# Side-chain swaps in a minibinder against a DUF1697 protein

A tyrosine stands out near the C-terminus of the target, a DUF1697 domain-containing protein from Methanosarcinales. It lies on a helix that, with neighbouring strands and loops, formed the site for a 92-residue minibinder. All structures and binding outcomes here are predictions, with no measurements behind them.

Target: MAQLGVAFVRGLNMFGQNSITVEEMRSLLIEIEDDSLHIIDLYRADNIIFEKTGIHYAEVGLRIQAVLYHLFGKEIMVTTRSFNTLNGLMNKIYGQDHQNL

Starting binder and first lead: MSRLEAIRRFDRARTQLYRGADFLRTEAGPPPYRRKVDAIERKEAANPQDDDAFADTVPEIVQVLKDAAAAGVPGAERRLRALRRDIRLLRQ

Structure prediction before any mutation:
Amino acid sequence: MAQLGVAFVRGLNMFGQNSITVEEMRSLLIEIEDDSLHIIDLYRADNIIFEKTGIHYAEVGLRIQAVLYHLFGKEIMVTTRSFNTLNGLMNKIYGQDHQNL
Amino acid sequence: MSRLEAIRRFDRARTQLYRGADFLRTEAGPPPYRRKVDAIERKEAANPQDDDAFADTVPEIVQVLKDAAAAGVPGAERRLRALRRDIRLLRQ
Repeated sequence: MAQLGVAFVRGLNMFGQNSITVEEMRSLLIEIEDDSLHIIDLYRADNIIFEKTGIHYAEVGLRIQAVLYHLFGKEIMVTTRSFNTLNGLMNKIYGQDHQNL
Repeated sequence: MSRLEAIRRFDRARTQLYRGADFLRTEAGPPPYRRKVDAIERKEAANPQDDDAFADTVPEIVQVLKDAAAAGVPGAERRLRALRRDIRLLRQ
């Protein structure tokens, strides 16, 4: 059964470091697609929407980290989340803003 | 809210957080804001898989922006309003 998720890539296009365009990222991600993993869309270069089948969310992150390592020569951290997990994080961030008002 | 819209809202808030940090590091002037921001980002980077660590950076950056605005740093109040607006858009 196919499952949707999002990968967040840390530290791209910041202060002149780790520069990559959306087009370059899309081209890079073609290399990791197979029967278990399809890249659905990108929002900016650092938010990757994917569909996976029969592999763990962590495997998706590892594949993305591997291709970014080949490009940048250093480890670029990637986290993956289901949409349920993302909603939990968003609610926590919103709640903390109320504490600072 | 659609799944794509949730990602877009989260990314907007995250982007405003980083742009607020960049403003404080470069435009807010000398060292107290830069040191505070560097410490916050170092703590978050040490725990990249920890959602609580990322979520905790939000009130910390908001506080530094409030301090800068109280000190009269040009643009700090505008930056603070933009960040708060995008955080509030995360509400389901």

## R19Y and V58N

The complex bearing R19Y and V58N was likely about as tight as the starting one, and neither swap was kept. On binder helix 1, Tyr19 reached target Met14 and Phe15, whereas Arg19 had lacked a steady partner. On helix 3, Asn58 preserved valine's contact with target Ile93 and added a hydrogen bond to Tyr94. These additions brought no evident net benefit.

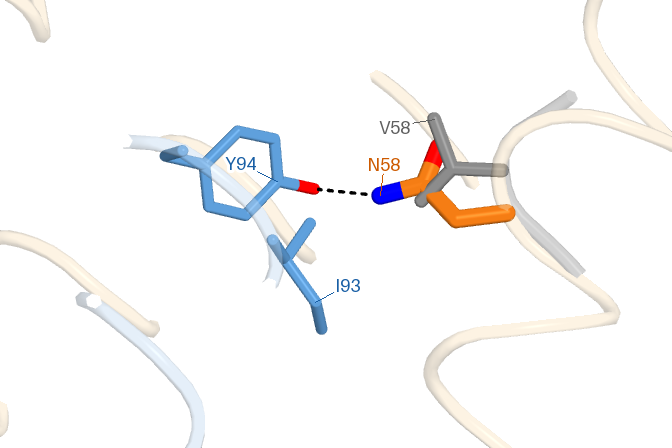
V58N beside target Ile93 and Tyr94, with the old binder laid onto the new pose (old side chain gray, new orange, target blue). Throughout, dashed lines are the polar contacts of just the one model drawn; the description keeps to bonds found in a majority of the models.

## F10M

Under F10M, predicted binding was far worse than with the current lead. Binder Phe10, on helix 1, had nestled against target Phe8, Leu86, Leu89 and Met90. The variant could not be placed reliably, suggesting that flexible methionine was a poor substitute for the ring.

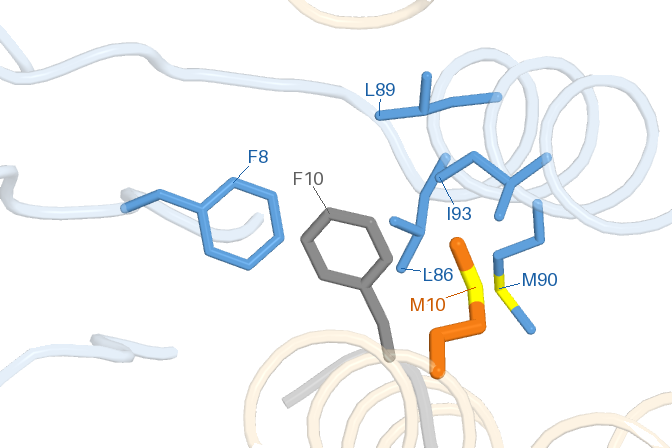
F10M laid onto the earlier pose, among target Phe8, Leu86, Leu89 and Met90.

## V58M

Relative to the current lead, V58M lowered predicted affinity. Binder Val58 had rested against target Ile93, and the variant yielded no dependable pose. Since asparagine had been tolerated alongside R19Y, methionine's length may have been the difficulty.

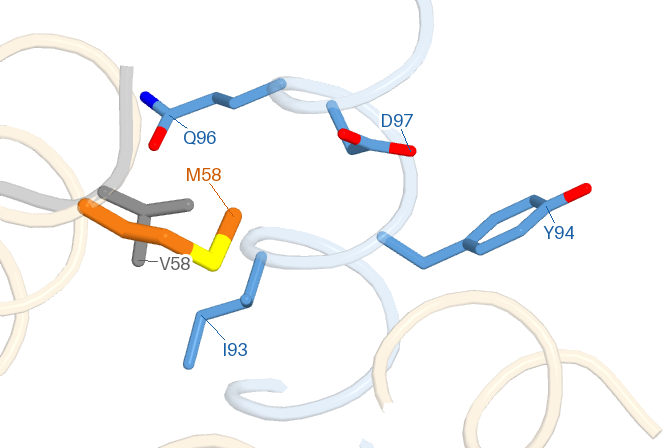
V58M laid onto the earlier pose, near target Ile93, Tyr94, Gln96 and Asp97.

## R91N

The R91N variant was expected to bind far more avidly, and it became the current lead. In the binder's C-terminal loop, Asn91 stayed against target Tyr94 without arginine's hydrogen bond, while binder Arg84 gained a salt bridge to target Asp97. The shorter, neutral side chain may have let helix 4 settle more favorably.

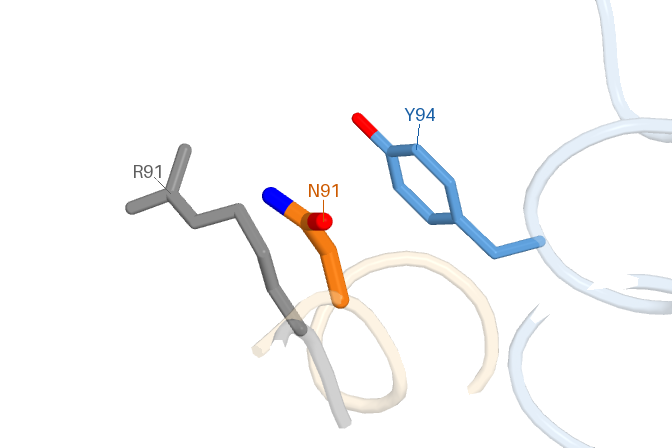
R91N beside target Tyr94.

## I87R

The complex bearing I87R was likely much looser than with the current lead. On binder helix 4, Ile87 had lain against target Ile93 and Asp97; arginine instead met Tyr94 and hydrogen-bonded to the Tyr94 and His98 backbones. These polar bonds apparently could not replace hydrophobic cover over target Ile93.

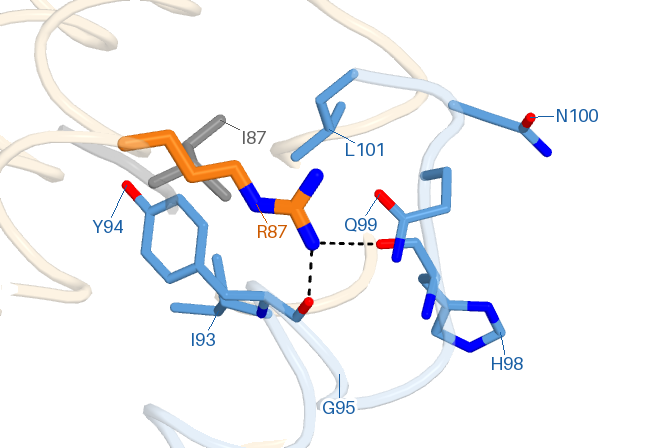
I87R near target Ile93, Tyr94 and His98.

## R8P

Under R8P, modelled binding was far worse. Binder Pro8 touched target Tyr43 as arginine had, so the contacts offered no explanation. Proline lacks a backbone amide hydrogen and may have destabilized helix 1.

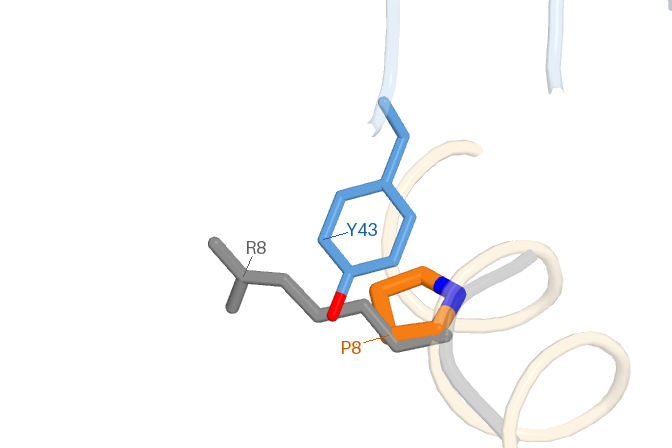
R8P beside target Tyr43.

## Q49D

Against the current lead, Q49D sharply lowered predicted affinity. Gln49, in a binder loop, had touched target Thr79 and hydrogen-bonded to the Val78 backbone. The variant's placement was too uncertain to show what aspartate did instead.

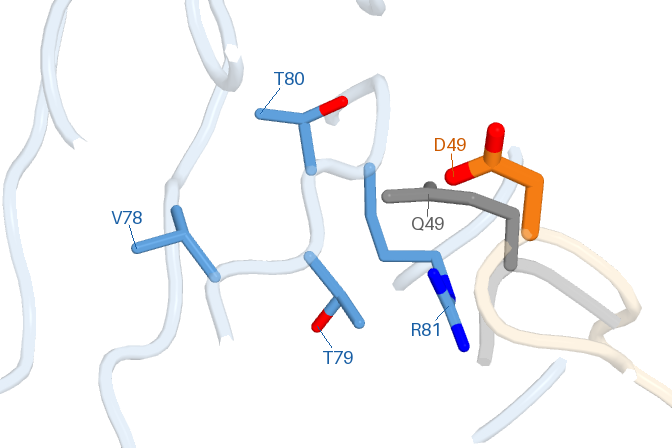
Q49D near target Val78, Thr79, Thr80 and Arg81.

## D51N

The D51N variant was predicted to bind more avidly, and the swap joined R91N in the current lead. On binder helix 3, Asp51 had formed a salt bridge with target Arg81; asparagine hydrogen-bonded to that arginine and also met target Leu89. A neutral amide may be easier to bury at this hydrophobic edge.

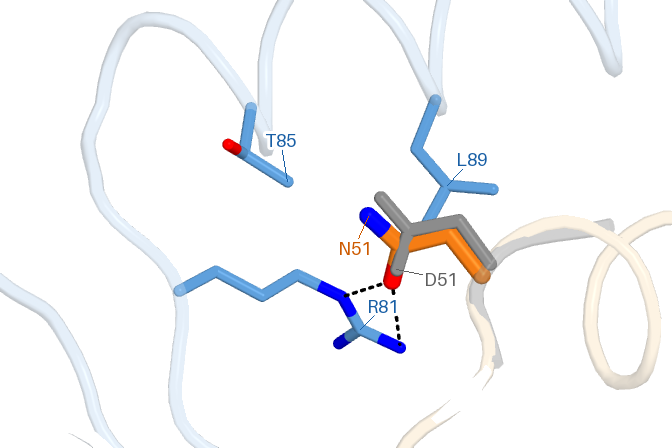
D51N among target Arg81, Thr85 and Leu89.

## I7V

With I7V, the complex was likely about as tight as before, so the current lead stood. On binder helix 1, valine retained isoleucine's contacts with target Val6, Asn47, Ile49 and Phe83 but lost Tyr43. The smaller branched side chain seemingly covered enough of this mostly hydrophobic patch.

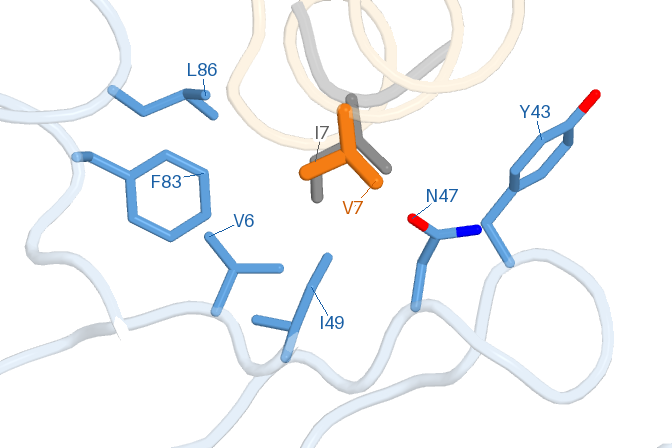
I7V among target Val6, Tyr43, Asn47, Ile49 and Phe83.

## D22M and R88F

Under D22M and R88F, computed binding was worse. On binder helix 1, Met22 lay against target Phe15 as aspartate had. On helix 4, Arg88 had only grazed target Tyr94, Asp97 and Leu101, whereas phenylalanine leaned on His98. Both swaps put hydrophobic groups at probably exposed positions, but their effects could not be separated.

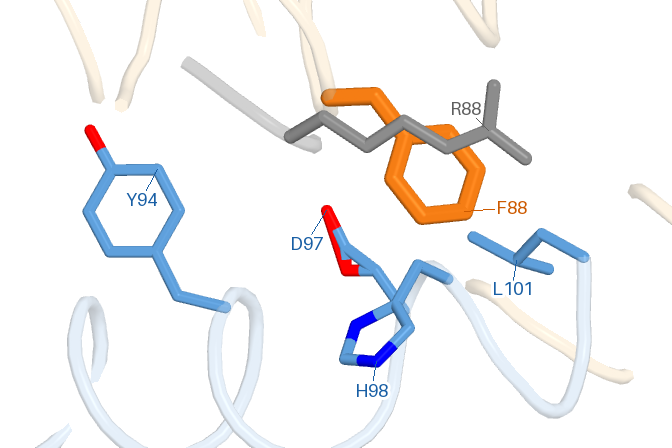
R88F near target Tyr94, Asp97, His98 and Leu101.

## R3I and D22I

Together, R3I and D22I greatly lowered predicted affinity relative to the current lead. These helix 1 positions kept their respective target partners, Phe83 and Phe15. Elsewhere, binder Gln49, Arg84 and Gln92 lost hydrogen bonds to the target, perhaps reflecting a shift that neither swap alone could be blamed for.

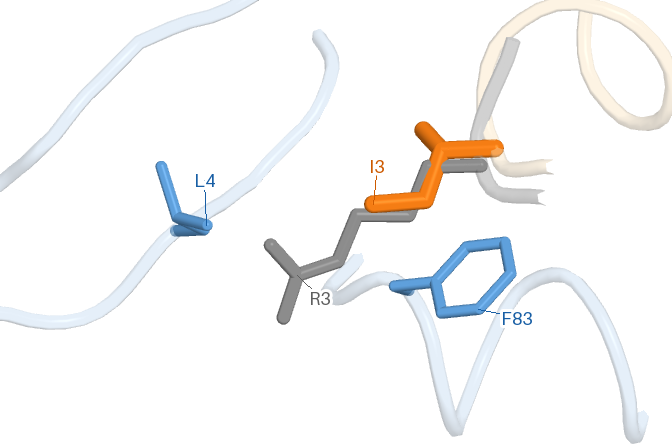
R3I beside target Leu4 and Phe83.

## A13M and P59R

The variant with A13M and P59R was expected to bind more avidly, and both swaps entered the current lead. On binder helix 1, Met13 brushed target Ile93, where alanine had made no steady contact. On helix 3, Arg59 only skimmed target Gln96 and Asn100, whereas proline had rested against Gln96. Binder Gln49 also moved its hydrogen bonding from target Val78 to Thr80. The benefit may have been indirect, and neither swap was tested alone.

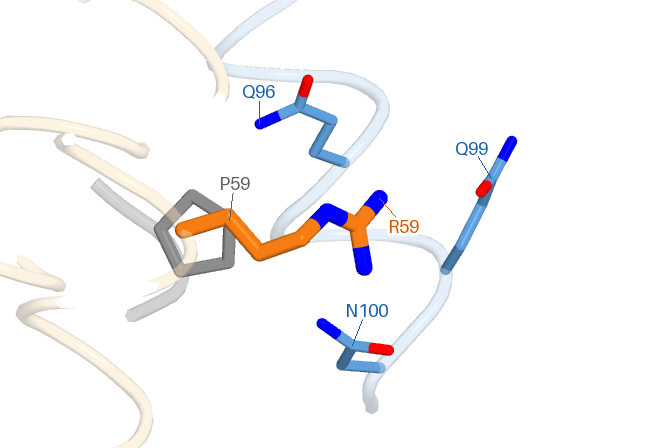
P59R near target Gln96, Gln99 and Asn100.

## R8V

The complex bearing R8V likely matched that of the current lead, which was retained. Binder Val8 touched target Tyr43 just as arginine had. The charge thus seemed dispensable, supporting a backbone explanation for the proline result.

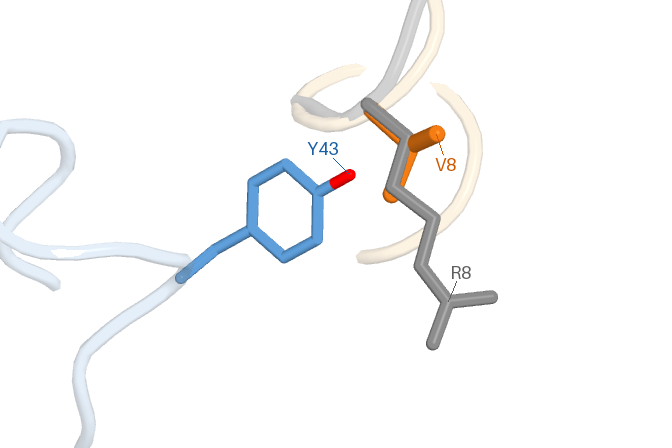
R8V beside target Tyr43.

## F54L and L90F

Under F54L and L90F, predicted binding was far worse. On binder helix 3, Leu54 kept target Leu89 but lost Ile93. On helix 4, Phe90 added target Leu86 and Leu89 to leucine's partners, Met90 and Ile93, while binder Phe10 lost target Met90. Relocating the aromatic bulk may have disturbed a closely fitted cluster, though either swap could have been responsible.

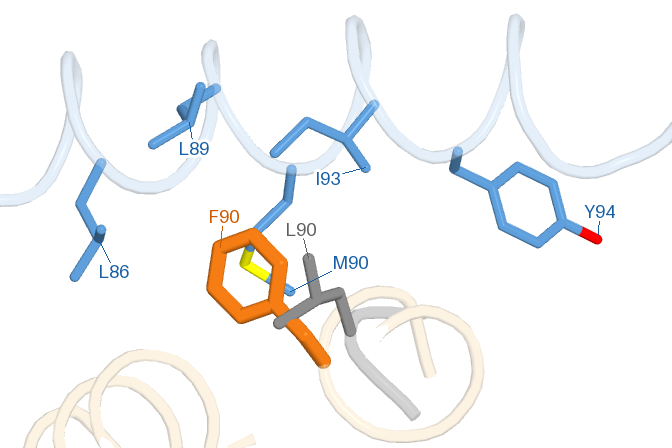
L90F among target Leu86, Leu89, Met90 and Ile93.

## R59S

R59S neither raised nor lowered modelled affinity appreciably and was not adopted. Binder Arg59 had skimmed target Gln96 and Asn100; serine brushed only Gln96, which lost its hydrogen bond to the binder's Ala55 backbone. The earlier gain therefore probably did not require arginine itself.

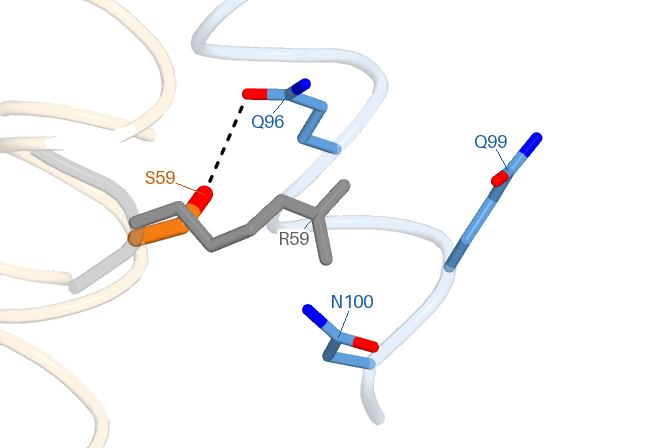
R59S near target Gln96, Gln99 and Asn100.

## Q49D and R84E

The variant with Q49D and R84E was expected to bind much as the current lead did, and neither swap was kept. Binder Asp49 still met target Thr79 and the Thr80 backbone but lost glutamine's hydrogen bond to the Thr80 side chain. On helix 4, Glu84 replaced the salt bridge to target Asp97 with a close pairing of like charges. The contacts did not explain this tolerance; the earlier cost of Q49D apparently depended on the surrounding sequence.

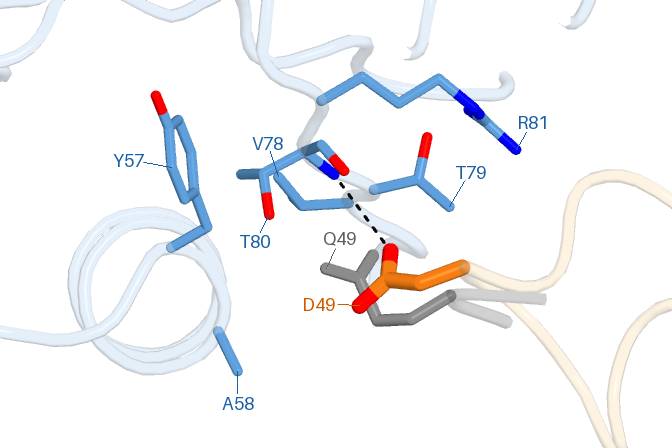
Q49D near target Val78, Thr79, Thr80 and Arg81.

## F10L

The complex bearing F10L was likely looser than with the current lead. Binder Leu10 kept target Phe8 and Met90 but no longer reached Leu86 or Leu89. Taken with F10M, this suggested that the patch needed the breadth of an aromatic ring as well as hydrophobicity.

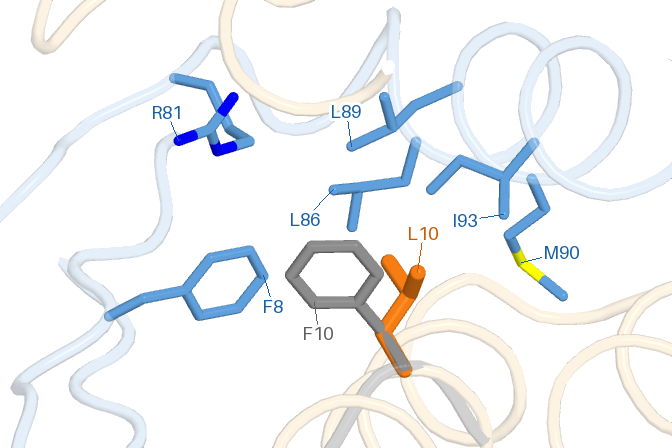
F10L among target Phe8, Leu86, Leu89 and Met90.

## The final design and the target's preferences

The best design carried A13M, D51N, P59R and R91N. Its interface was modelled with confidence, and its predicted binding was far better than at the start.

Final binder: MSRLEAIRRFDRMRTQLYRGADFLRTEAGPPPYRRKVDAIERKEAANPQDNDAFADTVREIVQVLKDAAAAGVPGAERRLRALRRDIRLLNQ

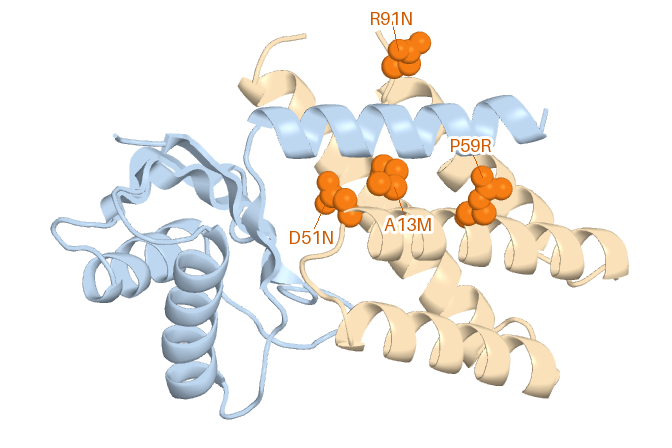
The final complex, with the target pale blue, the binder pale orange and the changed side chains as orange spheres.

The predictions favored a hydrophobic core built around an aromatic binder Phe10, spanning target Phe8, Leu86, Leu89 and Met90. Binder Phe54, Ile87, Leu90 and a compact residue at 58 surrounded target Ile93, while isoleucine or valine at binder position 7 covered the neighbouring strands. At the edges, neutral asparagines were preferred to the original charged residues at binder positions 51 and 91, facing target Arg81 and Tyr94. Binder Asp11, Glu44 and Asp52 formed salt bridges with target Arg44, Arg10 and Lys92, respectively, although these positions were never varied.

Binder positions 8 and 59 tolerated valine and serine, respectively, and aspartate at 49 depended on context. The predictions argued against proline within helix 1, methionine or leucine at 10, methionine at 58 and arginine at 87. They also disfavored exchanging the side chains at 54 and 90, and pairing a hydrophobic swap at 22 with one at 3 or 88.